# Tuning a nanobody against a Dabb family protein

Our target is a Dabb family protein from Bacteroidota, or possibly one domain of it.

Target: MPSEQLPATKKSTDMKEPFVHAVYFWLKEPENLEARKKFEASIKAFIQQSAYVRSSHIGTPAPTSRPVIDSSYSYSLVVTFDSKEDQDKYQEEPVHLKFIEECKELWEKVVVYDSIVLGNEK

Starting nanobody, numbered sequentially along the chain: QVQLQESGGGLVQAGGSLRLSCKASGILVSINFMTWYRQAPGKERELVALIHYTGGIDTVDSVKGRFTISRDNVQNTVYLEMNNLKPEDTAVYYCNAFSWETLKSYWGQGTQVTVSS

Folding the sequences together gives this model.
């Protein structure tokens, strides 16, 4: 009798997209509800309308407290792209420029981390 | 220190053209977010056109096809070409630079554009 094949236990947890664009925003007035409402509406509309964003996560600091955790930001945006070229096109999109125009006066600090999947050539 | 100097405003008849210039110092137009705004008497300041360092541009619908924003990175200057001007374009025009380094906006003093019918 043929032996049963053991089920494959390997599961990829890698993102499909090789390029990750992570942005952290600090608002000038992080407790100002009107500023928060404006920022949230603007960033959601922008990401929803982008032709190049493949996956997105818009968030606030999670309730974690280890010493290495920086939870001082107001909002995070993590988006993925098929390539650096698509990220460059995303930067030029009218919806992205509109987001900057609407929100630039709200920002105290912005930090960007762009990364490419390990093993890809630049 | 950052300074923005607008020029090129004046009085023009409807249907005419003007080119506004915004000469920047202490900030590079080539790597920042540059915007033209205008403010008519009794009205709030409104966006006209913008250019991002990536070369992306946008203009508001009311001036689309008539106004064009551009820049000269060598002269460190942003332009607003205004064609087919209408009386409703009458306003003080302001240049704004938003610095990605400081996250601050810097404003010029404004230049008056008056369009007579």
């Amino acid at each position: 009798m043929p032996s049963e094949q053991l089920p494959a236990t390997k599961k990829s947890t890698d993102m499909k997209e090789p390029f990750v664009h992570a942005v952290y925003f600090w608002l000038k007035e992080p407790e100002n509800l009107e500023a928060r409402k404006k920022f949230e509406a603007s960033i959601k509309a922008f990401i929803q309308q982008s032709a190049y964003v493949r996956s997105s996560h818009i968030g606030t600091p999670a309730p974690t407290s280890r010493p290495v955790i920086d939870s001082s930001y107001s909002y995070s945006l993590v988006v993925t792209f098929d390539s650096k070229e698509d990220q460059d096109k995303y930067q030029e999109e009218p919806v992205h420029l509109k987001f900057i125009e609407e929100c630039k006066e709200l920002w105290e600090k912005v930090v960007v981390y762009d990364s490419i999947v390990l093993g890809n050539e630049k | 220190q950052v300074q923005l100097q607008e020029s090129g405003g004046g009085l023009v008849q409807a249907g005419g053209s003007l080119r506004l210039s915004c000469k920047a110092s202490g900030i590079l137009v080539s790597i920042n977010f540059m915007t033209w705004y205008r403010q008519a008497p009794g009205k709030e300041r409104e966006l006209v056109a913008l250019i991002h360092y990536t070369g992306g541009i946008d203009t508001v619908d009311s001036v689309k096809g008539r106004f064009t924003i551009s820049r000269d990175n060598v002269q460190n200057t942003v332009y607003l070409e205004m064609n087919n001007l209408k009386p409703e374009d009458t306003a003080v025009y302001y240049c704004n630079a938003f610095s990605w380094e400081t996250l601050k906006s810097y404003w010029g003093q404004g230049t008056q554009v008056t369009v007579s019918s």

Every structure and outcome we discuss is a computational prediction, and none comes from an assay.

## F98→Y

We begin in the binder's CDR3, where F98 rests against the target's K104 and W107. This swap adds a hydroxyl to the ring.

Predicted engagement of the target by the F98→Y variant wanes sharply. No reliable pose emerges, so we have no new contacts to inspect. The site may have little room for a polar tip. The starting design remains the incumbent, our best so far.

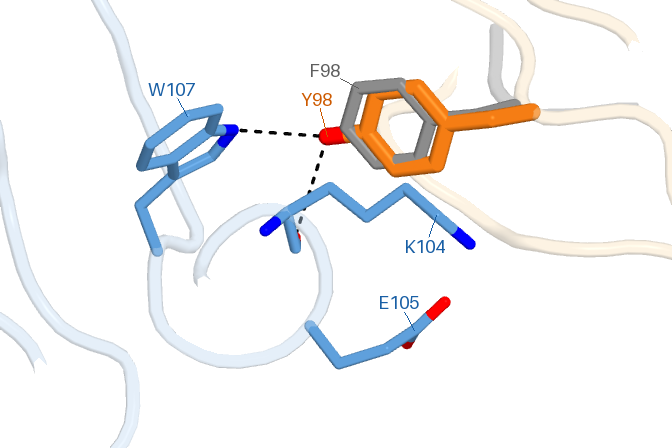
F98→Y beside the target's K104, E105 and W107, with the old side chain in gray, the new one in orange and target residues in blue. Dashes in these pictures mark polar contacts in a single prediction; some don't hold up in repeat predictions, and the text doesn't count them.

## F33→L, I57→T and W100→F

The binder's F33, in CDR1, lies across the target's L97, I100, E101 and K104. Its I57, in CDR2, grazes target L97, and its W100, in CDR3, meets target I100 and W107. All three become smaller.

Binding after these swaps is predicted to be far weaker, and the nanobody cannot be placed with any certainty. Shrinking two aromatics could leave hydrophobic surface uncovered, but we cannot single out one swap. The incumbent stays.

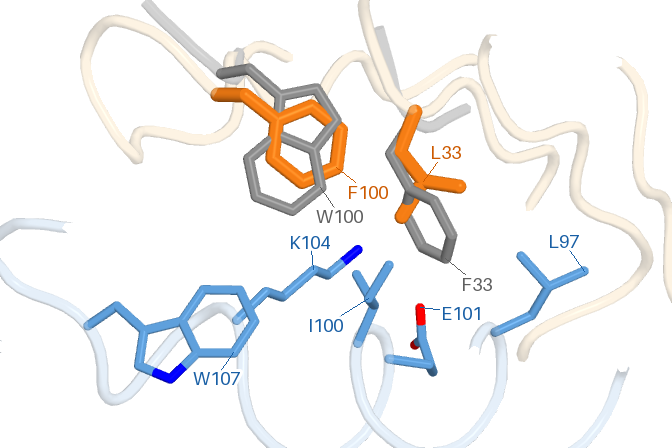
F33→L and W100→F, with the target's L97, I100, E101, K104 and W107.

## T54→N, F98→W and S105→D

In CDR2, the binder's T54 leans on target E92. In CDR3, F98 sits against target K104 and W107, and S105 donates a hydrogen bond to target E105.

Should these swaps be adopted, the target is expected to be held much more weakly. The pose is uncertain. Aspartate would put a negative charge beside a glutamate, and tryptophan might crowd position 98, though neither idea is tested separately here. We keep none of the three.

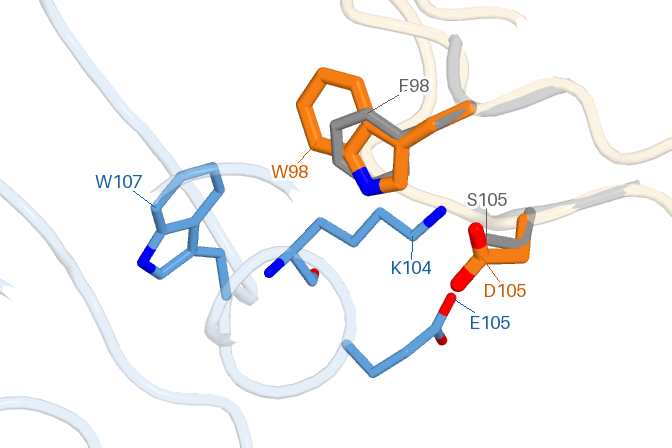
F98→W and S105→D overlaid on the incumbent's pose, near the target's K104, E105 and W107.

## F33→Y, H52→R and N96→S

Here the binder's F33 gains a hydroxyl where it covers the target helix from L97 to K104. H52, a CDR2 residue touching target L97 and I100, becomes long and charged. N96, a CDR3 residue hydrogen-bonded to target K104, gets shorter.

All told, this variant is predicted to bind far more weakly, with no dependable pose. Arginine may suit those hydrophobic neighbors poorly, and serine may fall short of the lysine, but the effects are entangled. The incumbent stands.

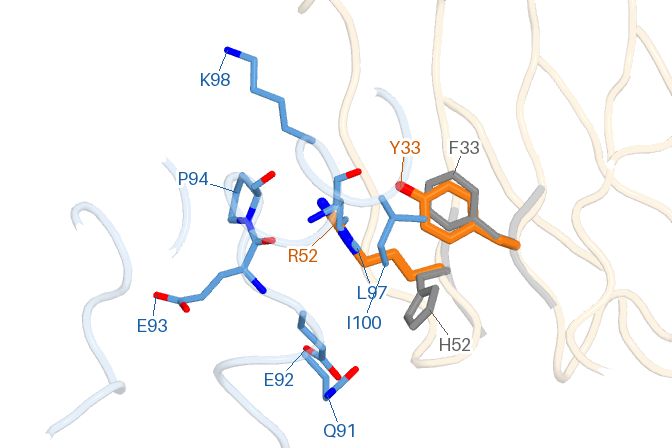
F33→Y and H52→R overlaid on the incumbent's pose, with target residues including Q91, E92, L97 and I100.

## L50→Y, D58→N and S105→F

The binder's L50, in CDR2, nestles against target L97, while nearby D58 only brushes target P94 and L97. Binder S105 supplies its hydrogen bond to target E105.

With these swaps, the modelled complex seems much more loosely bound, and no trustworthy arrangement appears. Phenylalanine cannot make the serine's hydrogen bond, and either new ring might be too bulky. The blame cannot be divided, and we leave all three behind.

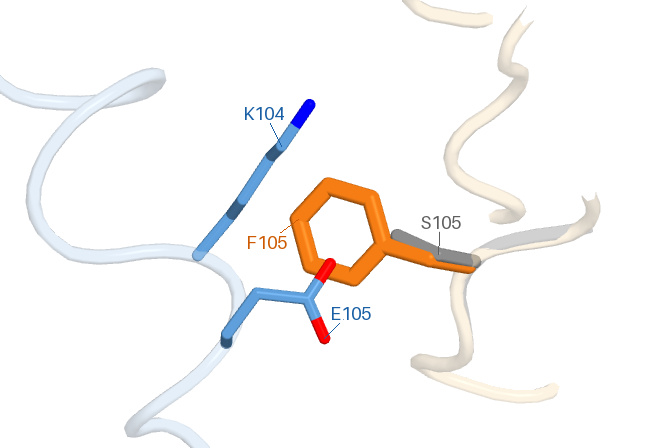
S105→F overlaid on the incumbent's pose, beside the target's K104 and E105.

## F98→P

Back to the binder's F98 and its target partners, K104 and W107. Proline takes away the aromatic ring and constrains the backbone.

Computed engagement by the F98→P variant falls steeply, and its placement is unresolved. Lost ring contact and a distorted base for CDR3 are both plausible causes. Phenylalanine stays.

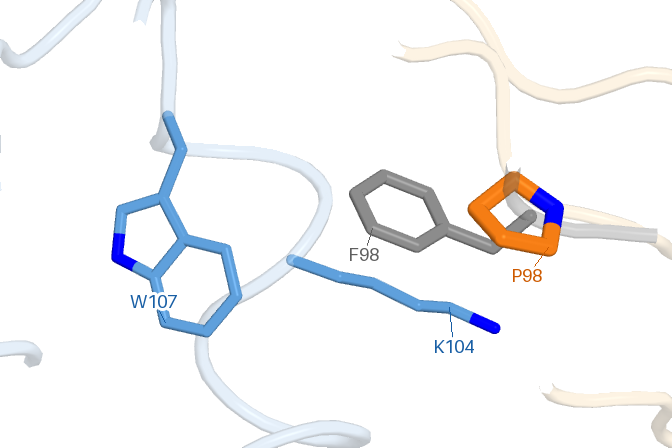
F98→P overlaid on the incumbent's pose, with the target's K104 and W107.

## L103→Y

Further along CDR3, the binder's L103 lies against K109 and V110 on a target strand. We now give it a larger, aromatic side chain.

Binding after L103→Y is predicted to be weaker. The tyrosine touches target I100, W107 and V110, with a backbone hydrogen bond to W107, and the whole pose shifts. Binder Y53, F98 and W100 pick up target E92, I100 and H96, respectively. Meanwhile binder F33 lets go of target K104, Y37 stops pressing on E101, and L50 leaves L97.

The ring seems to find room at the expense of the existing grip on the helix, so we keep leucine.

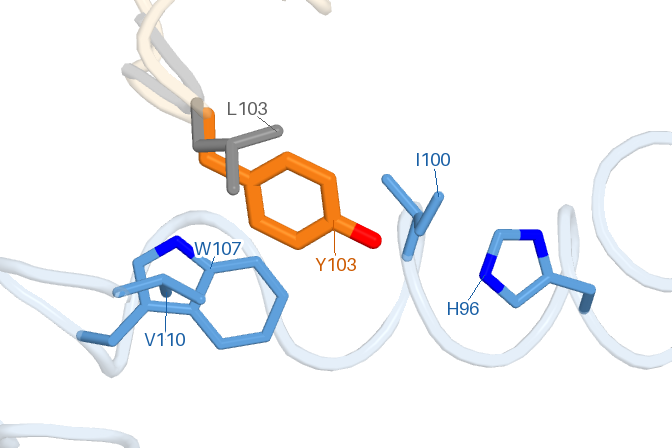
L103→Y with the old binder overlaid on the new pose, near the target's H96, I100, W107 and V110.

## L50→H

This time the binder's L50, which meets target L97, changes on its own.

Should L50→H be adopted, the target is expected to be held far more weakly. We get no credible pose. A rigid, polar ring is probably a poor substitute in a contact between leucines, and the incumbent is unchanged.

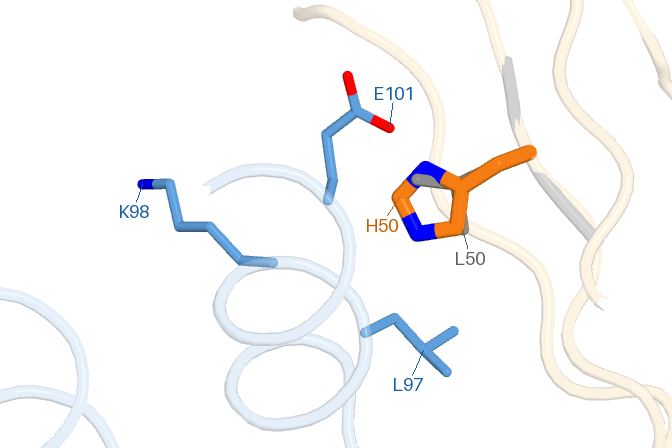
L50→H overlaid on the incumbent's pose, with the target's L97, K98 and E101.

## N96→Q

The binder's N96 hydrogen-bonds to target K104. Glutamine offers the same amide on a longer arm.

All told, the N96→Q variant is predicted to bind about the same. The amide now bonds to target E105 instead, and the binder's framework residue Y37 loses its close packing with target E101. It looks like an even trade of polar partners, and we stay with asparagine.

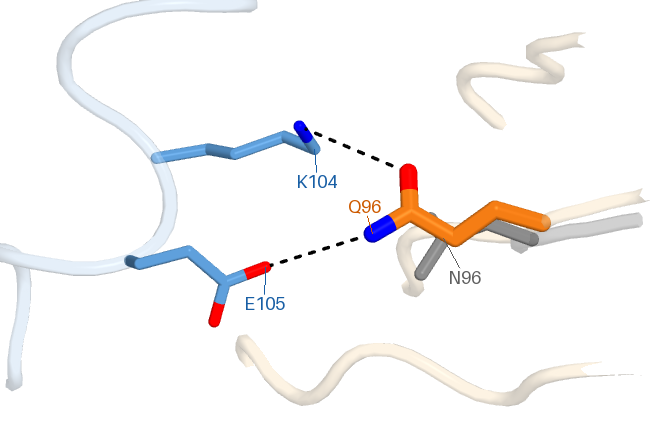
N96→Q beside the target's K104 and E105.

## G56→A

In CDR2, the binder's G56 makes only glancing contact with target E92 and L97. Alanine adds a methyl group.

With G56→A, the modelled complex seems more tightly bound. The alanine settles against target E92, and binder H52 gains contact with target Q91. The methyl probably fills a small gap, and it may also steady the loop. This variant becomes the incumbent.

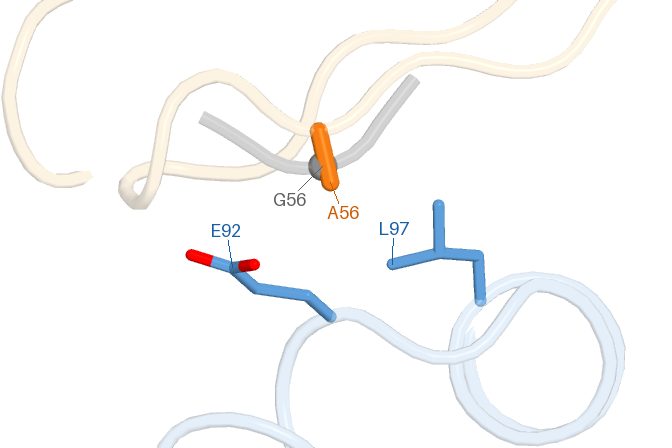
G56→A with the target's E92 and L97.

## D58→E

The binder's D58 sits at the fringe, just skimming target P94 and L97. Glutamate keeps the charge and extends the reach.

Predicted engagement by the D58→E variant drops heavily, leaving no convincing pose. Such light contacts do not explain so large an effect, and we keep the aspartate.

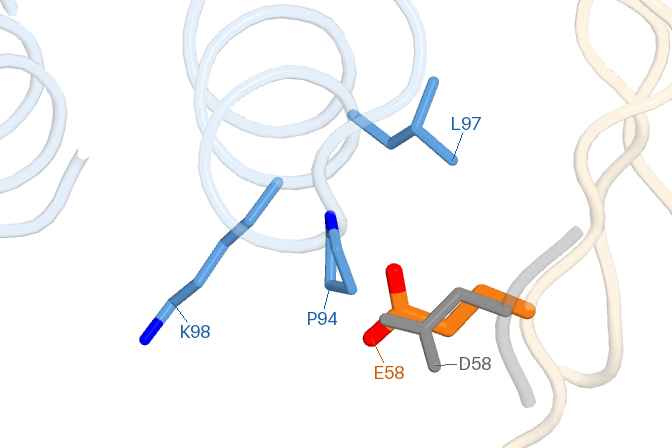
D58→E near the target's P94, L97 and K98.

## L50→K, A56→L and L103→G

In the incumbent, binder L50 touches both L97 and E101 of the target. Binder A56 rests on target E92, and L103 on target K109 and V110.

Binding after these three swaps is predicted to be much weaker, with the pose in doubt. Lysine brings charge beside a target leucine, leucine may overfill the space at 56, and glycine removes a side chain altogether. Any of these could contribute, and none goes forward.

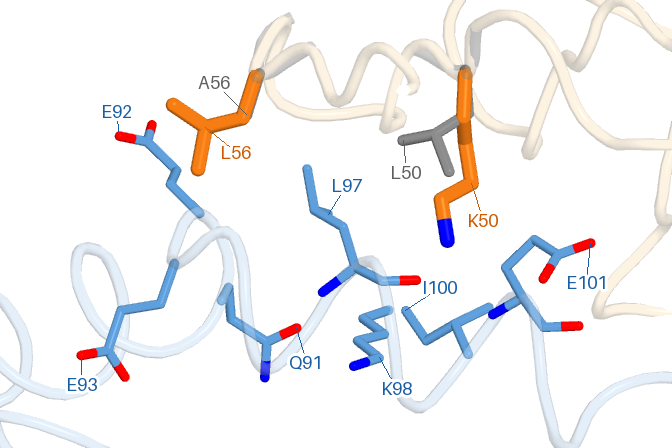
L50→K and A56→L overlaid on the incumbent's pose, with target residues including E92, L97 and E101.

## I57→K

The binder's I57 has only a faint contact with target L97. Here a hydrophobic CDR2 residue becomes a positively charged one.

Should I57→K be adopted, the target is expected to be held more tightly. Yet lysine grazes L97 just as isoleucine does, so the contacts offer no explanation. Its charge might suit this acid-rich face of the target, though we see no salt bridge. K57 joins A56 in the new incumbent.

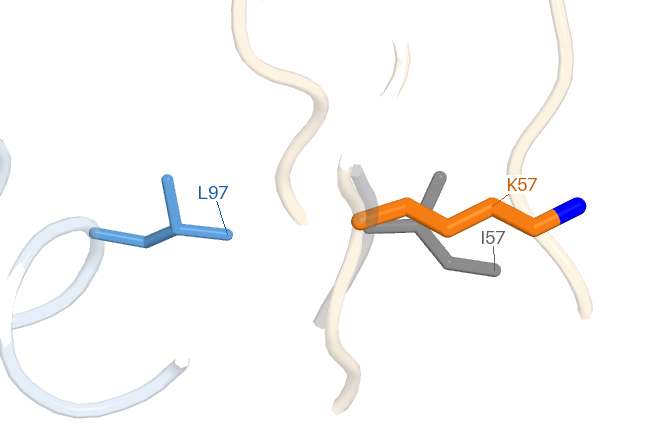
I57→K beside the target's L97.

## I31→T, H52→N and T54→Y

The binder's I31, in CDR1, has no lasting contact with the target. In CDR2, H52 now touches target L97, and T54 leans on target E92.

All told, this variant is predicted to bind more strongly. T31 still makes no sustained contact. N52 stays against target L97 and adds a hydrogen bond to the backbone of Q91. Y54 stretches along target D88, Q91 and E92 and hydrogen-bonds to D88. Elsewhere, binder F33 gives up target K104, and L103 gives up target K109.

The wider, more polar hold on this target helix is a likely reason, although no swap can take the credit alone. All three enter the incumbent.

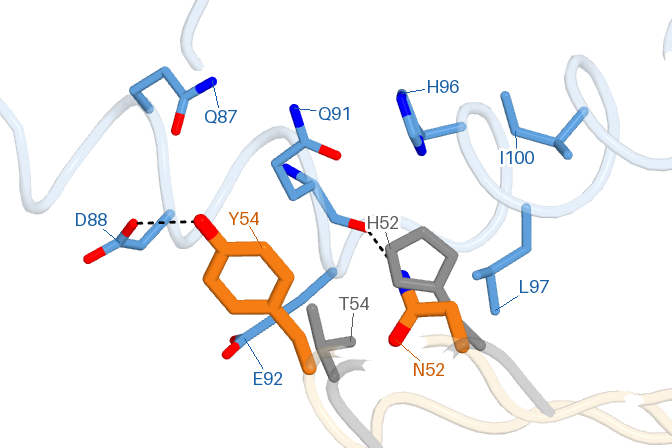
T54→Y and H52→N, with target residues including D88, Q91, E92 and L97.

## F33→Y

The binder's F33 now covers target L97, I100 and E101. We have seen tyrosine here in company, and now we see it alone.

With F33→Y, the modelled complex seems more loosely bound. The tyrosine hydrogen-bonds to the backbone of target L97 and touches I100, E101 and K104. But it no longer lies snugly on L97, and binder L50 loses target E101. The new bond apparently fails to repay the disturbed packing, so F33 stays.

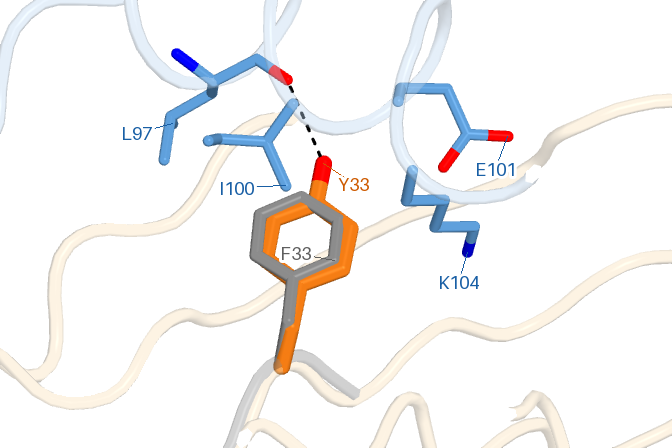
F33→Y against the target's L97, I100, E101 and K104.

## F98→Y

Our opening swap returns on the current incumbent, where binder F98 still rests against target K104 and W107.

Predicted engagement by this F98→Y variant wanes. The tyrosine keeps target K104 but trades its packing against W107 for a hydrogen bond. Binder N96 loses its bond to target K104, and binder L103 slips from target W107 and E108. Binder F33 and L103 do regain target K104 and K109, respectively.

Making room for the hydroxyl appears to unsettle the neighbors, and we retain phenylalanine.

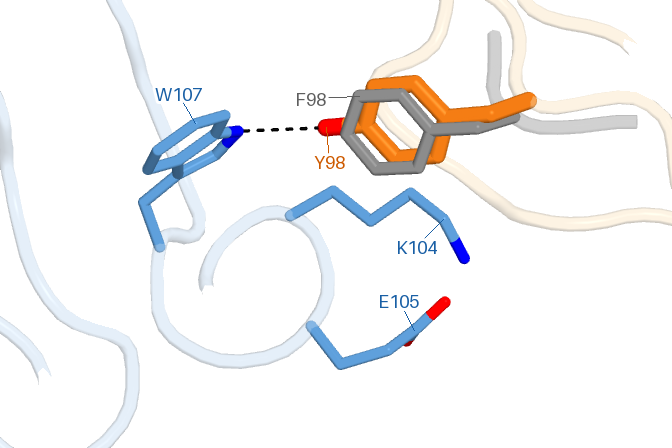
F98→Y with the target's K104, E105 and W107.

## L103→Q

The binder's L103 now sits among target W107, E108 and V110. Glutamine is similar in size, but polar.

Binding after L103→Q is predicted to be far weaker. The glutamine touches target K109 and V110 and hydrogen-bonds to the V110 backbone, leaving W107 and E108 behind. Taken with the tyrosine result, this suggests a site that wants a compact, nonpolar side chain. The incumbent holds.

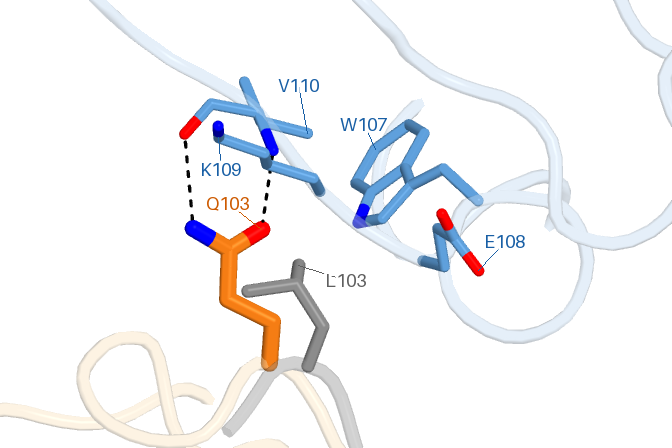
L103→Q among the target's W107, E108, K109 and V110.

## T35→E

In CDR1, the binder's T35 comes just within reach of target K104. Glutamate brings length and a negative charge.

Should T35→E be adopted, the target is expected to be held much more weakly. No secure pose is found. A salt bridge to K104 is conceivable, but target E101 is also nearby, so repulsion or crowding may dominate. Threonine stays.

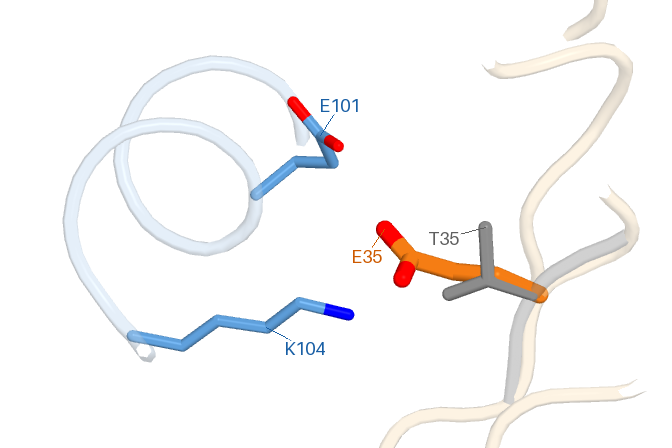
T35→E overlaid on the incumbent's pose, with the target's E101 and K104.

## F98→E

Now the binder's F98, lying against target K104 and W107, exchanges its ring for an acid.

All told, the F98→E variant is predicted to bind far more weakly. The nanobody takes a different pose, in which the glutamate merely brushes target K37 and A41. Charge evidently cannot stand in for the ring. Every replacement tried here is consistent with a site fitted to phenylalanine, and we keep it.

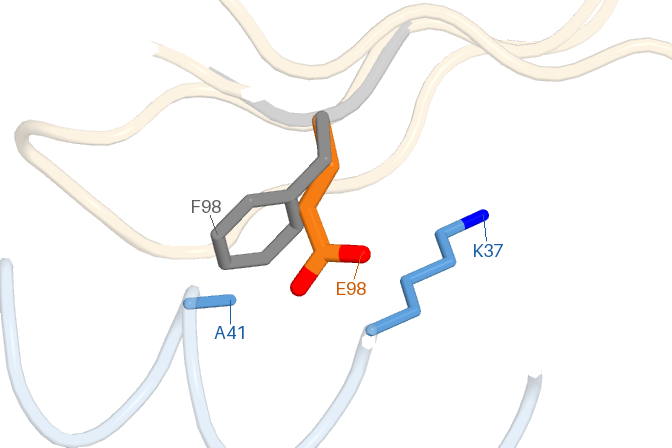
F98→E with the old binder overlaid on the new pose, near the target's K37 and A41.

## What this target wants from a binder

Our best design carries I31→T, H52→N, T54→Y, G56→A and I57→K. It is predicted to bind far more strongly than the starting nanobody, and its interface is modelled with confidence.

Final nanobody: QVQLQESGGGLVQAGGSLRLSCKASGILVSTNFMTWYRQAPGKERELVALINYYGAKDTVDSVKGRFTISRDNVQNTVYLEMNNLKPEDTAVYYCNAFSWETLKSYWGQGTQVTVSS

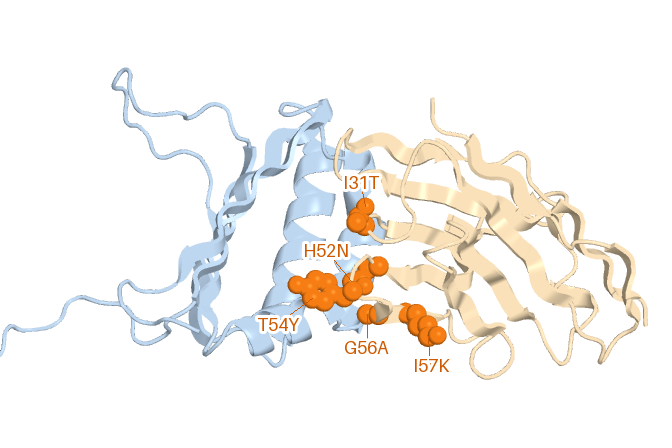
The whole final complex, with the target in pale blue, the binder in pale orange and side chains that differ from the start as orange spheres.

The predictions favor a well-fitted hydrophobic center. Binder F33 and L50 cover target L97 and E101, with F33 also reaching I100. Binder F98 lies on target K104 and W107, W100 on I100 and W107, and L103 on W107, E108 and V110. Phenylalanine is preferred at 33 and 98, and leucine at 50 and 103.

Around that center, the favored design offers neutral hydrogen-bonding groups to the target's charges. Binder Y37 bonds to target E101 and K104, with framework L47 also against E101. Binder N96 bonds to target K104, and S105 to target E105. Glutamine serves about as well at 96.

The room for predicted gains lies mainly in CDR2, facing target D88, Q91 and E92. There the computed interface has binder N52 and Y53 bonding to Q91, Y54 reaching D88, and a small alanine at 56. Lysine is favored at 57, for reasons the contacts leave open.

Finally, the predictions argue against polar groups or extra bulk in the hydrophobic center, and against glutamate at binder positions 35, 58 and 98. At 33, 98 and 103, a swap can gain a hydrogen bond and still lose predicted affinity, so ask what packing each new bond displaces.